# Fitting a nanobody to a viral tail protein

The surface this nanobody covered on its target, a viral tail protein, was mostly helical, with leucine, valine and alanine side chains lying among polar and charged ones.

Target sequence: MTKNNPYAQFASDTNAEKEGIWINYDLFRVLLARAGGSNAAYLKAADRKHRAMRRQGSQGVIALQRLARELLVEACIKDWQVRSEDGTFLPNTIQLPDGTIAPFNKENVEAVIFAMPNLADALNAEANNEQLYLAEELQEEAGN

Starting nanobody: EVQLVESGGGLVQAGGSLRLSCVASGITSSRFFMAWYRQPPGNERDWVATILNELLFYADSVKGRFTVSRDNAKNTLYLQMNSLEPEDTATYYCWDNANNIWGQGTLVTVSS

The predicted pose of the binder on its target:
Amino acid sequence: MTKNNPYAQFASDTNAEKEGIWINYDLFRVLLARAGGSNAAYLKAADRKHRAMRRQGSQGVIALQRLARELLVEACIKDWQVRSEDGTFLPNTIQLPDGTIAPFNKENVEAVIFAMPNLADALNAEANNEQLYLAEELQEEAGN
Amino acid sequence: EVQLVESGGGLVQAGGSLRLSCVASGITSSRFFMAWYRQPPGNERDWVATILNELLFYADSVKGRFTVSRDNAKNTLYLQMNSLEPEDTATYYCWDNANNIWGQGTLVTVSS
């Protein structure tokens, strides 16, 4: 039973924002928390990393792009799963750029994100899309 | 296709004010992570200000004089520039992190 909230269609799912939603690609999926909103870890990391960037005097385009990818890894990418031969997703796995299937951890995620800029940009765009984290949108997805 | 278009540049006397706009088109998602840069004549592009979600950051040279704001309904990022100085003369660019794109720039000239 949905809540009697006249603004229900604009209500965010705060758990999804903090813990993530699955973003499905053909051969893998990523559990992706929101880059903002209720995800306090993102905001805290953003503030810390931007201040560090200023202290180093490194504020060019490349530095800002690196900041965005570091935030994605630290605060948004919560899990990763590779699709097996039988079509099921393997828990806590990631495929490295050399093709190796490896455990999901920060080091391995960084290796992929920094080697695969188009994937990094796609995930960043998804994490910044507040529409994906609305409660009614997530109920619609679950009904599939 | 995503485009950023800066406007609002022009000639202004020292001590004056200008408001720059950066209008995003071709995309409907909100823009959390954007920045203003400027390129003084004959120099490299310098960082001016960043908006990152609720956070605003300013270069020391513009802090207290420049203000960034955003109007999500119009998909527009603003740079309010007050107490302009001749050293603020530059082409001003906006940058969008999500699409990694730049606008074409708008020229600001501050005369003494």
């Amino acid at each position: 039973m949905t809540k009697n909230n006249p603004y229900a269609q604009f209500a965010s799912d705060t758990n999804a924002e903090k813990e993530g939603i699955w973003i499905n690609y053909d051969l893998f999926r990523v559990l992706l928390a929101r880059a903002g909103g209720s995800n306090a870890a993102y905001l805290k990391a953003a503030d810390r990393k931007h201040r560090a960037m200023r202290r180093q005097g490194s504020q060019g385009v490349i530095a800002l792009q690196r900041l965005a990818r570091e935030l994605l890894v630290e605060a948004c990418i919560k899990d990763w799963q590779v699709r097996s031969e039988d079509g099921t997703f393997l828990p806590n796995t990631i495929q490295l750029p050399d093709g190796t299937i490896a455990p999901f951890n920060k080091e391995n995620v960084e290796a992929v994100i920094f080697a695969m800029p188009n994937l990094a940009d796609a995930l960043n765009a998804e994490a910044n899309n507040e529409q994906l984290y609305l409660a009614e949108e997530l109920q619609e997805e679950a009904g599939n | 296709e995503v485009q950023l278009v800066e406007s609002g540049g022009g000639l202004v006397q020292a001590g004056g004010s200008l408001r720059l706009s950066c209008v995003a088109s071709g995309i409907t998602s909100s823009r959390f992570f954007m920045a203003w840069y400027r390129q003084p004549p004959g120099n490299e592009r310098d960082w001016v200000a960043t908006i990152l979600n609720e956070l605003l950051f300013y270069a020391d040279s513009v802090k207290g004089r420049f203000t960034v704001s955003r109007d999500n309904a119009k998909n527009t990022l603003y740079l309010q520039m007050n107490s302009l100085e001749p050293e603020d003369t530059a082409t001003y660019y906006c940058w969008d992190n999500a699409n990694n794109i730049w606008g074409q720039g708008t020229l600001v000239t501050v005369s003494s």

In the starting model, the binder's CDR2 loop lay along the target from Tyr42 to Arg54, while its Phe33, Tyr37 and Trp95 covered a patch running from Gln59 to Ala68. Numbering is sequential along each chain and follows no antibody scheme.

All structures and mutation effects here were computed, not measured. Each trial made one mutation in the reference, meaning the best design up to that point, and was judged against it.

1. Phenylalanine in place of Leu52, in CDR2, was predicted to be severely damaging. The leucine had rested against the target's Tyr42 and Ala46, whereas the mutant could not be placed reliably. An aromatic ring may have been too bulky for that space.

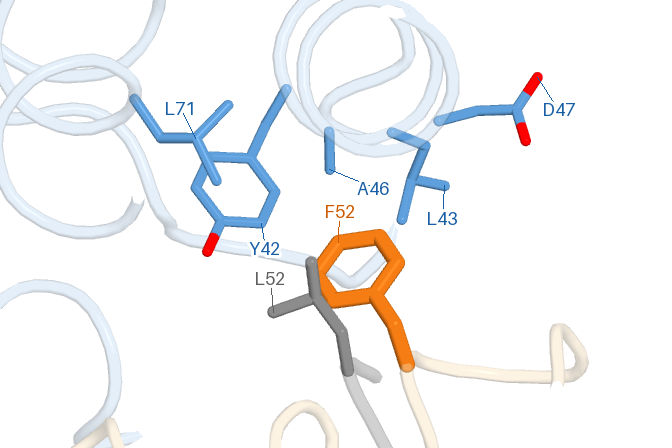
Phenylalanine (orange) in place of Leu52 (gray), with the target's Tyr42, Ala46 and Leu71 in blue. These views use one predicted model apiece and draw its polar contacts as dashes; the discussion ignores those that don't recur across predictions.

2. With tryptophan in place of Glu54, also in CDR2, predicted binding was reduced. The glutamate had no consistent partner on the target, and the mutant's binding position was uncertain, so the contacts offered no explanation.

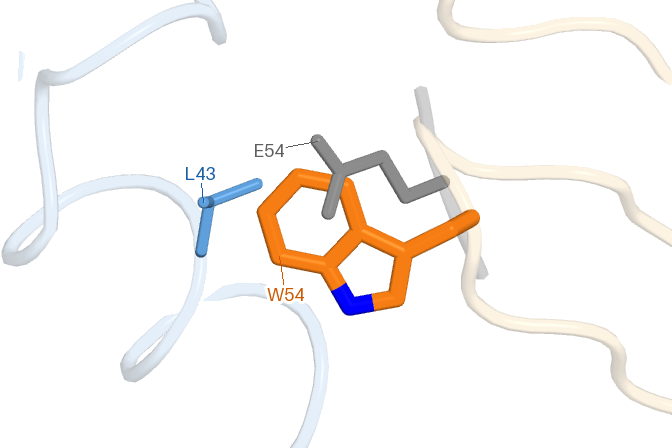
Tryptophan in place of Glu54, with the target's Leu43.

3. Asparagine in place of Phe32, in CDR1, was predicted to be advantageous and entered the reference. The ring had leaned on the target's Asn128; the new amide made a hydrogen bond to the target backbone at Ala35. A small polar group probably suited this loop backbone better than a hydrophobic ring.

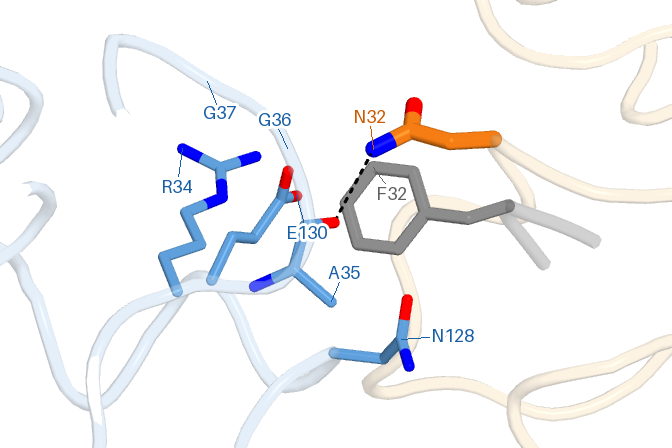
Asparagine in place of Phe32, with the target's Ala35, Gly36 and Asn128.

4. Phenylalanine in place of Ala98, in CDR3, improved predicted binding and was carried forward. Alanine had touched the target's Asn128, while the ring lay against Asn124 and Ala125, plausibly covering more of that helix. Other contacts changed too: the binder's Glu54 met the target's Leu43, and its Asn32 lost the bond to Ala35.

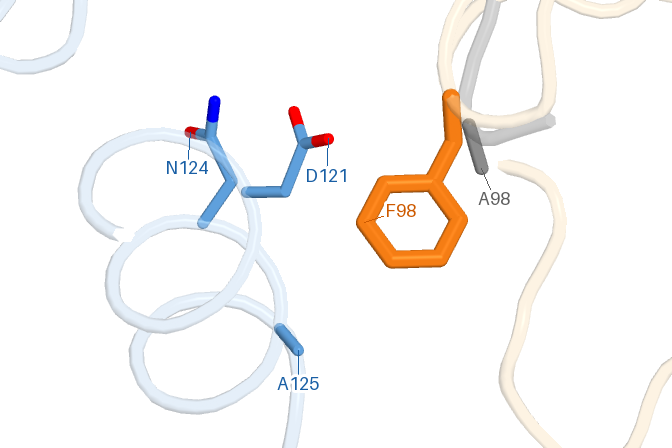
Phenylalanine in place of Ala98, with the target's Asp121, Asn124 and Ala125, the old binder overlaid on the new pose.

5. Lysine in place of Asn97, in CDR3, was predicted to be tolerated, with binding essentially unchanged, so the reference stood. A hydrogen bond to the target's Leu64 backbone gave way to a salt bridge with its Asp121, and the binder shifted. The lysine also came near the target's positively charged Arg69, so gains and losses may have cancelled.

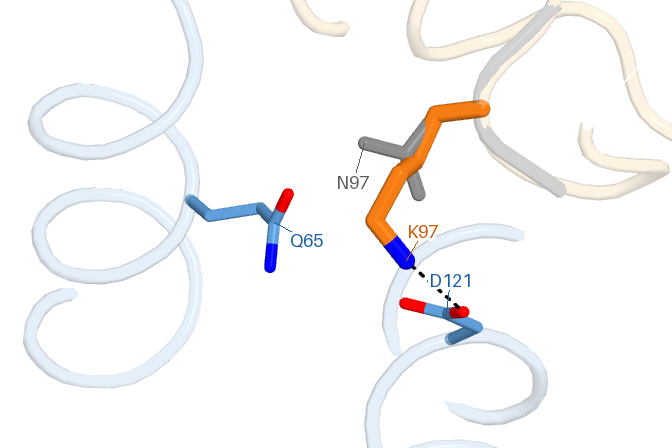
Lysine in place of Asn97, with the target's Gln65 and Asp121, the old binder overlaid on the new pose.

6. Leucine in place of Trp95, in CDR3, sharply reduced predicted binding. Tryptophan had spanned the target's Val61, Leu64 and Gln65, and without it no dependable arrangement emerged. Leucine is also hydrophobic, which suggested that the breadth of the ring mattered.

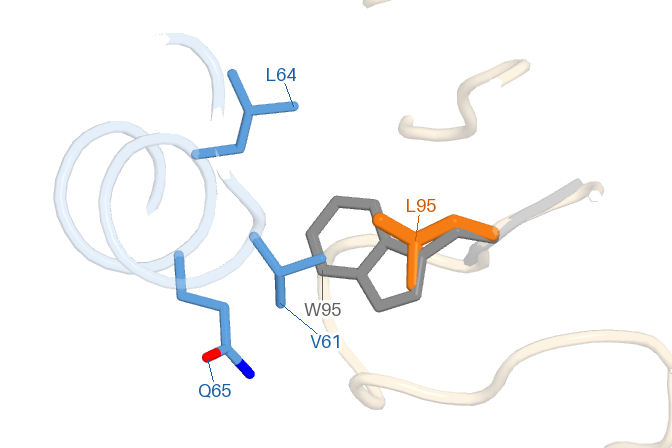
Leucine in place of Trp95, overlaid on the earlier pose, with the target's Val61, Leu64 and Gln65.

7. Tyrosine in place of Phe33, in CDR1, was predicted to be highly damaging. Both rings touched the target's Leu64, Leu67 and Ala68, so the contacts alone did not account for it. One possibility was the cost of burying a hydroxyl among nonpolar side chains.

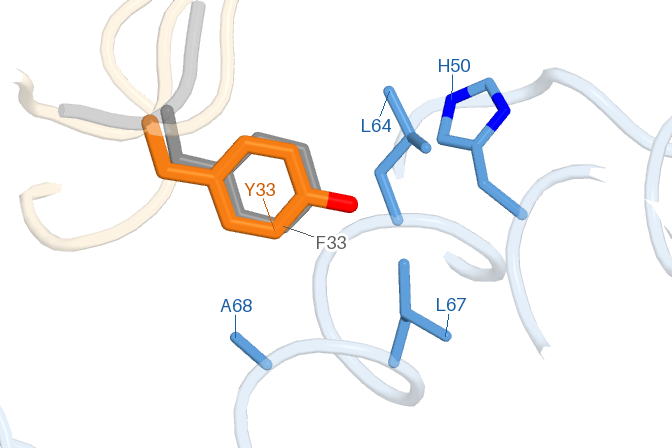
Tyrosine in place of Phe33, with the target's His50, Leu64, Leu67 and Ala68.

8. With glycine in place of Leu55, in CDR2, predicted binding was greatly reduced. Leucine had covered the target's Leu43, Ala46 and Asp47, but glycine made no lasting contact. The binder moved, and its Thr50 lost a hydrogen bond to the target's His50, suggesting that the leucine had anchored the loop.

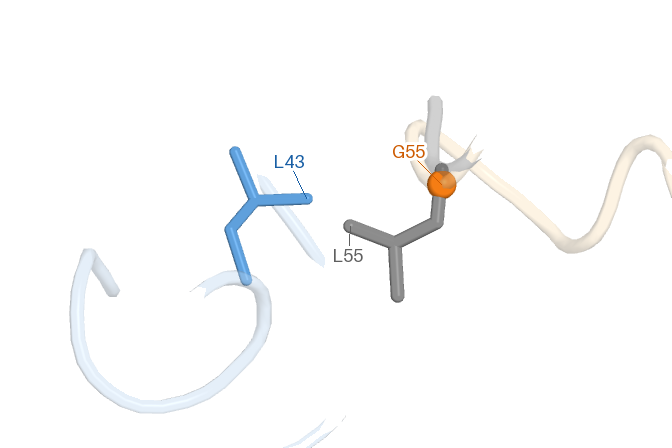
Glycine in place of Leu55, with the target's Leu43, the old binder overlaid on the new pose.

9. Lysine in place of Leu55 was predicted to be very damaging as well. Although it might in principle have paired with the target's Asp47, the mutant had no well-defined position. Like glycine, lysine probably could not replace leucine's hydrophobic fit against Leu43 and Ala46.

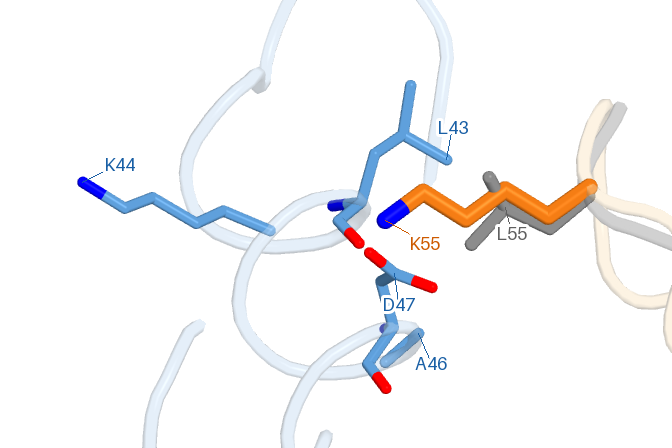
Lysine in place of Leu55, overlaid on the earlier pose, with the target's Leu43, Lys44, Ala46 and Asp47.

10. Glycine in place of Phe33 reduced predicted binding by a wide margin. It removed the ring that had met the target's Leu64, Leu67 and Ala68, and the complex became uncertain. That nonpolar patch was presumably left unfilled.

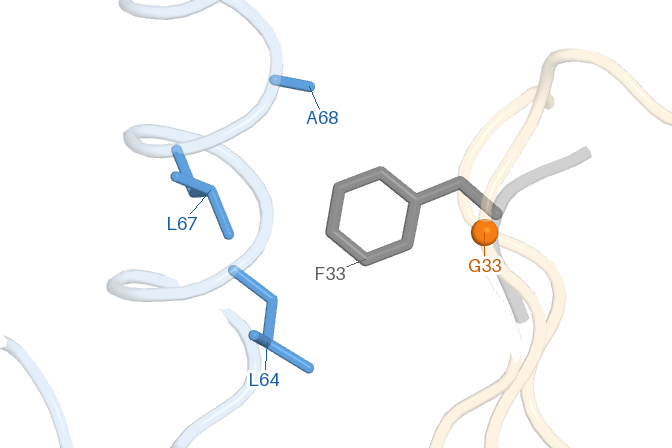
Glycine in place of Phe33, overlaid on the earlier pose, with the target's Leu64, Leu67 and Ala68.

11. Valine in place of Phe33 was likewise predicted to be severely damaging. No trustworthy placement was found, and this short side chain probably could not reach across the same patch. Taken together, the mutations here pointed to a need for both size and nonpolar character.

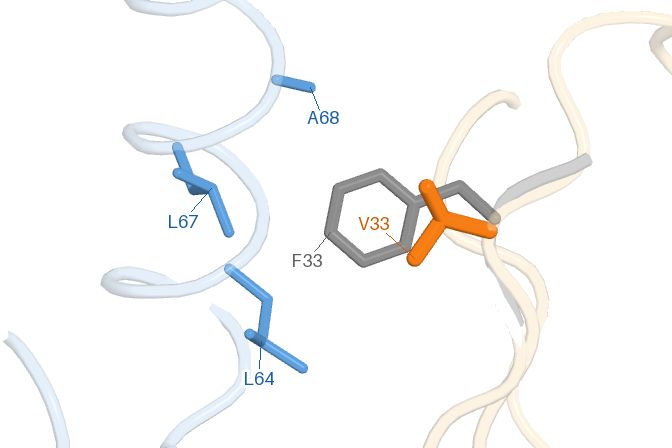
Valine in place of Phe33, overlaid on the earlier pose, with the target's Leu64, Leu67 and Ala68.

12. Arginine in place of Phe57, in CDR2, left predicted binding much reduced. The ring had lain against the target's Asp47 and His50, while the mutant could not be positioned with confidence. Losing aromatic contact with the histidine may have outweighed any attraction to the aspartate.

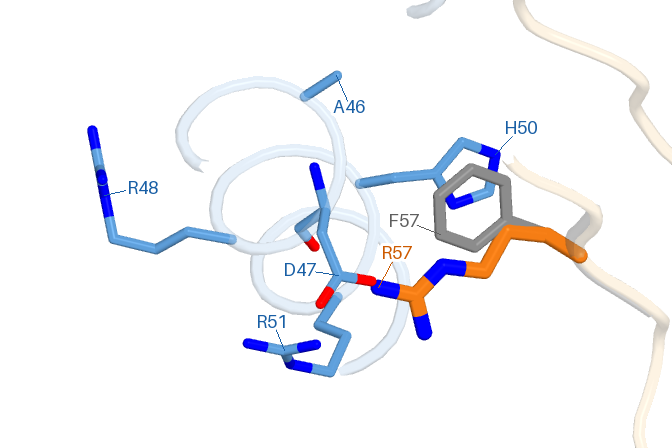
Arginine in place of Phe57, overlaid on the earlier pose, with the target's Asp47, Arg48, His50 and Arg51.

13. Glycine in place of Asn53, in CDR2, was predicted to be damaging. It gave up a hydrogen bond to the target's Ala35 backbone and contact with its Leu43. The binder's Asn32 regained its own bond to Ala35, which apparently did not compensate.

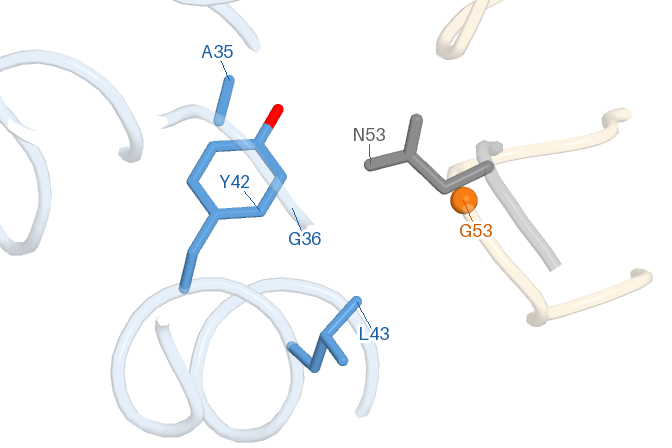
Glycine in place of Asn53, with the target's Ala35, Gly36, Tyr42 and Leu43.

14. With isoleucine in place of Leu52, predicted binding was improved, and this design became the reference. Leucine had touched the target's Tyr42 and Ala46, and isoleucine kept only Ala46, so the contacts did not explain the gain. Its different branching may have fitted a space too tight for phenylalanine.

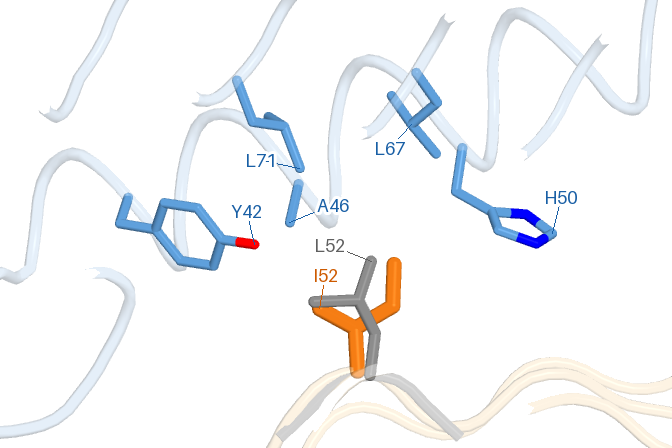
Isoleucine in place of Leu52, with the target's Tyr42, Ala46, Leu67 and Leu71.

15. Tyrosine in place of Glu54 reduced predicted binding. Both side chains touched the target's Leu43, but the binder's Asn53 and Asn97 lost their hydrogen bonds to the target backbone at Ala35 and Leu64, respectively. The cost may therefore have been indirect.

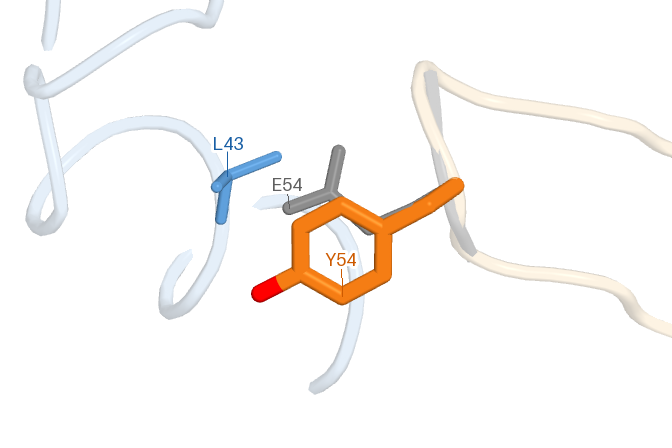
Tyrosine in place of Glu54, with the target's Leu43.

16. Methionine in place of Glu54 was predicted to be damaging. The contact with the target's Leu43 disappeared. As with tryptophan and tyrosine, a more hydrophobic residue fared worse, perhaps because this position favored a charged, well-hydrated side chain.

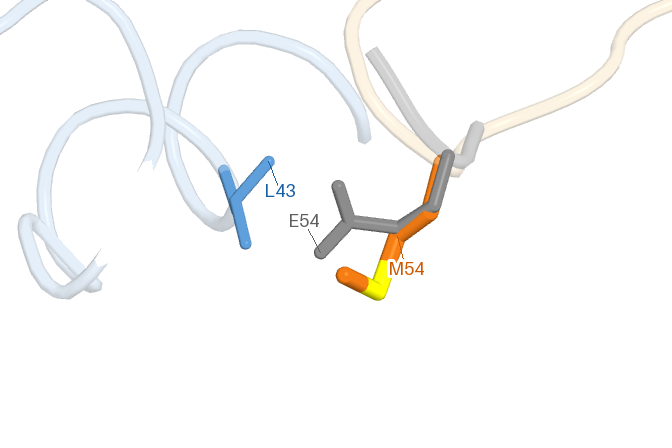
Methionine in place of Glu54, with the target's Leu43.

The best design came from trial 14 and carried asparagine in place of Phe32, isoleucine in place of Leu52 and phenylalanine in place of Ala98. Its predicted binding was greatly improved over the start, and its interface was modelled with confidence.

Final nanobody: EVQLVESGGGLVQAGGSLRLSCVASGITSSRNFMAWYRQPPGNERDWVATIINELLFYADSVKGRFTVSRDNAKNTLYLQMNSLEPEDTATYYCWDNFNNIWGQGTLVTVSS

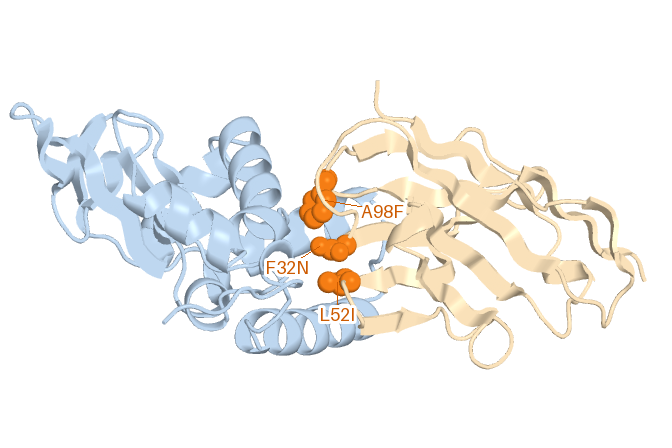
The final complex, with the target in pale blue, the binder in pale orange and the side chains that differ from the start as orange spheres.

The predictions favored a binder with closely fitted hydrophobic side chains on the target's helices. On the stretch from Val61 to Ala68, that meant the binder's Phe33 and the broad ring of Trp95. On the stretch from Leu43 to Arg51, it meant the aliphatic Ile52 and Leu55 and the aromatic Phe57. The binder's Phe98 added a ring beside the target's Asn124.

Around this core, the predictions preferred polar binder residues: Asn32, which finally hydrogen-bonded to the target's Asn128; Asn53, bonded to the target's Ala35 backbone; and Glu54. The framework also made contacts through Tyr37, Trp47, Trp102 and a salt bridge from Asp60 to the target's Arg54, though no trial tested them. The changes to avoid were shrinking or charging the hydrophobic anchors, adding a hydroxyl at binder position 33, putting a ring at 52, removing the side chain at 53, and making 54 more hydrophobic.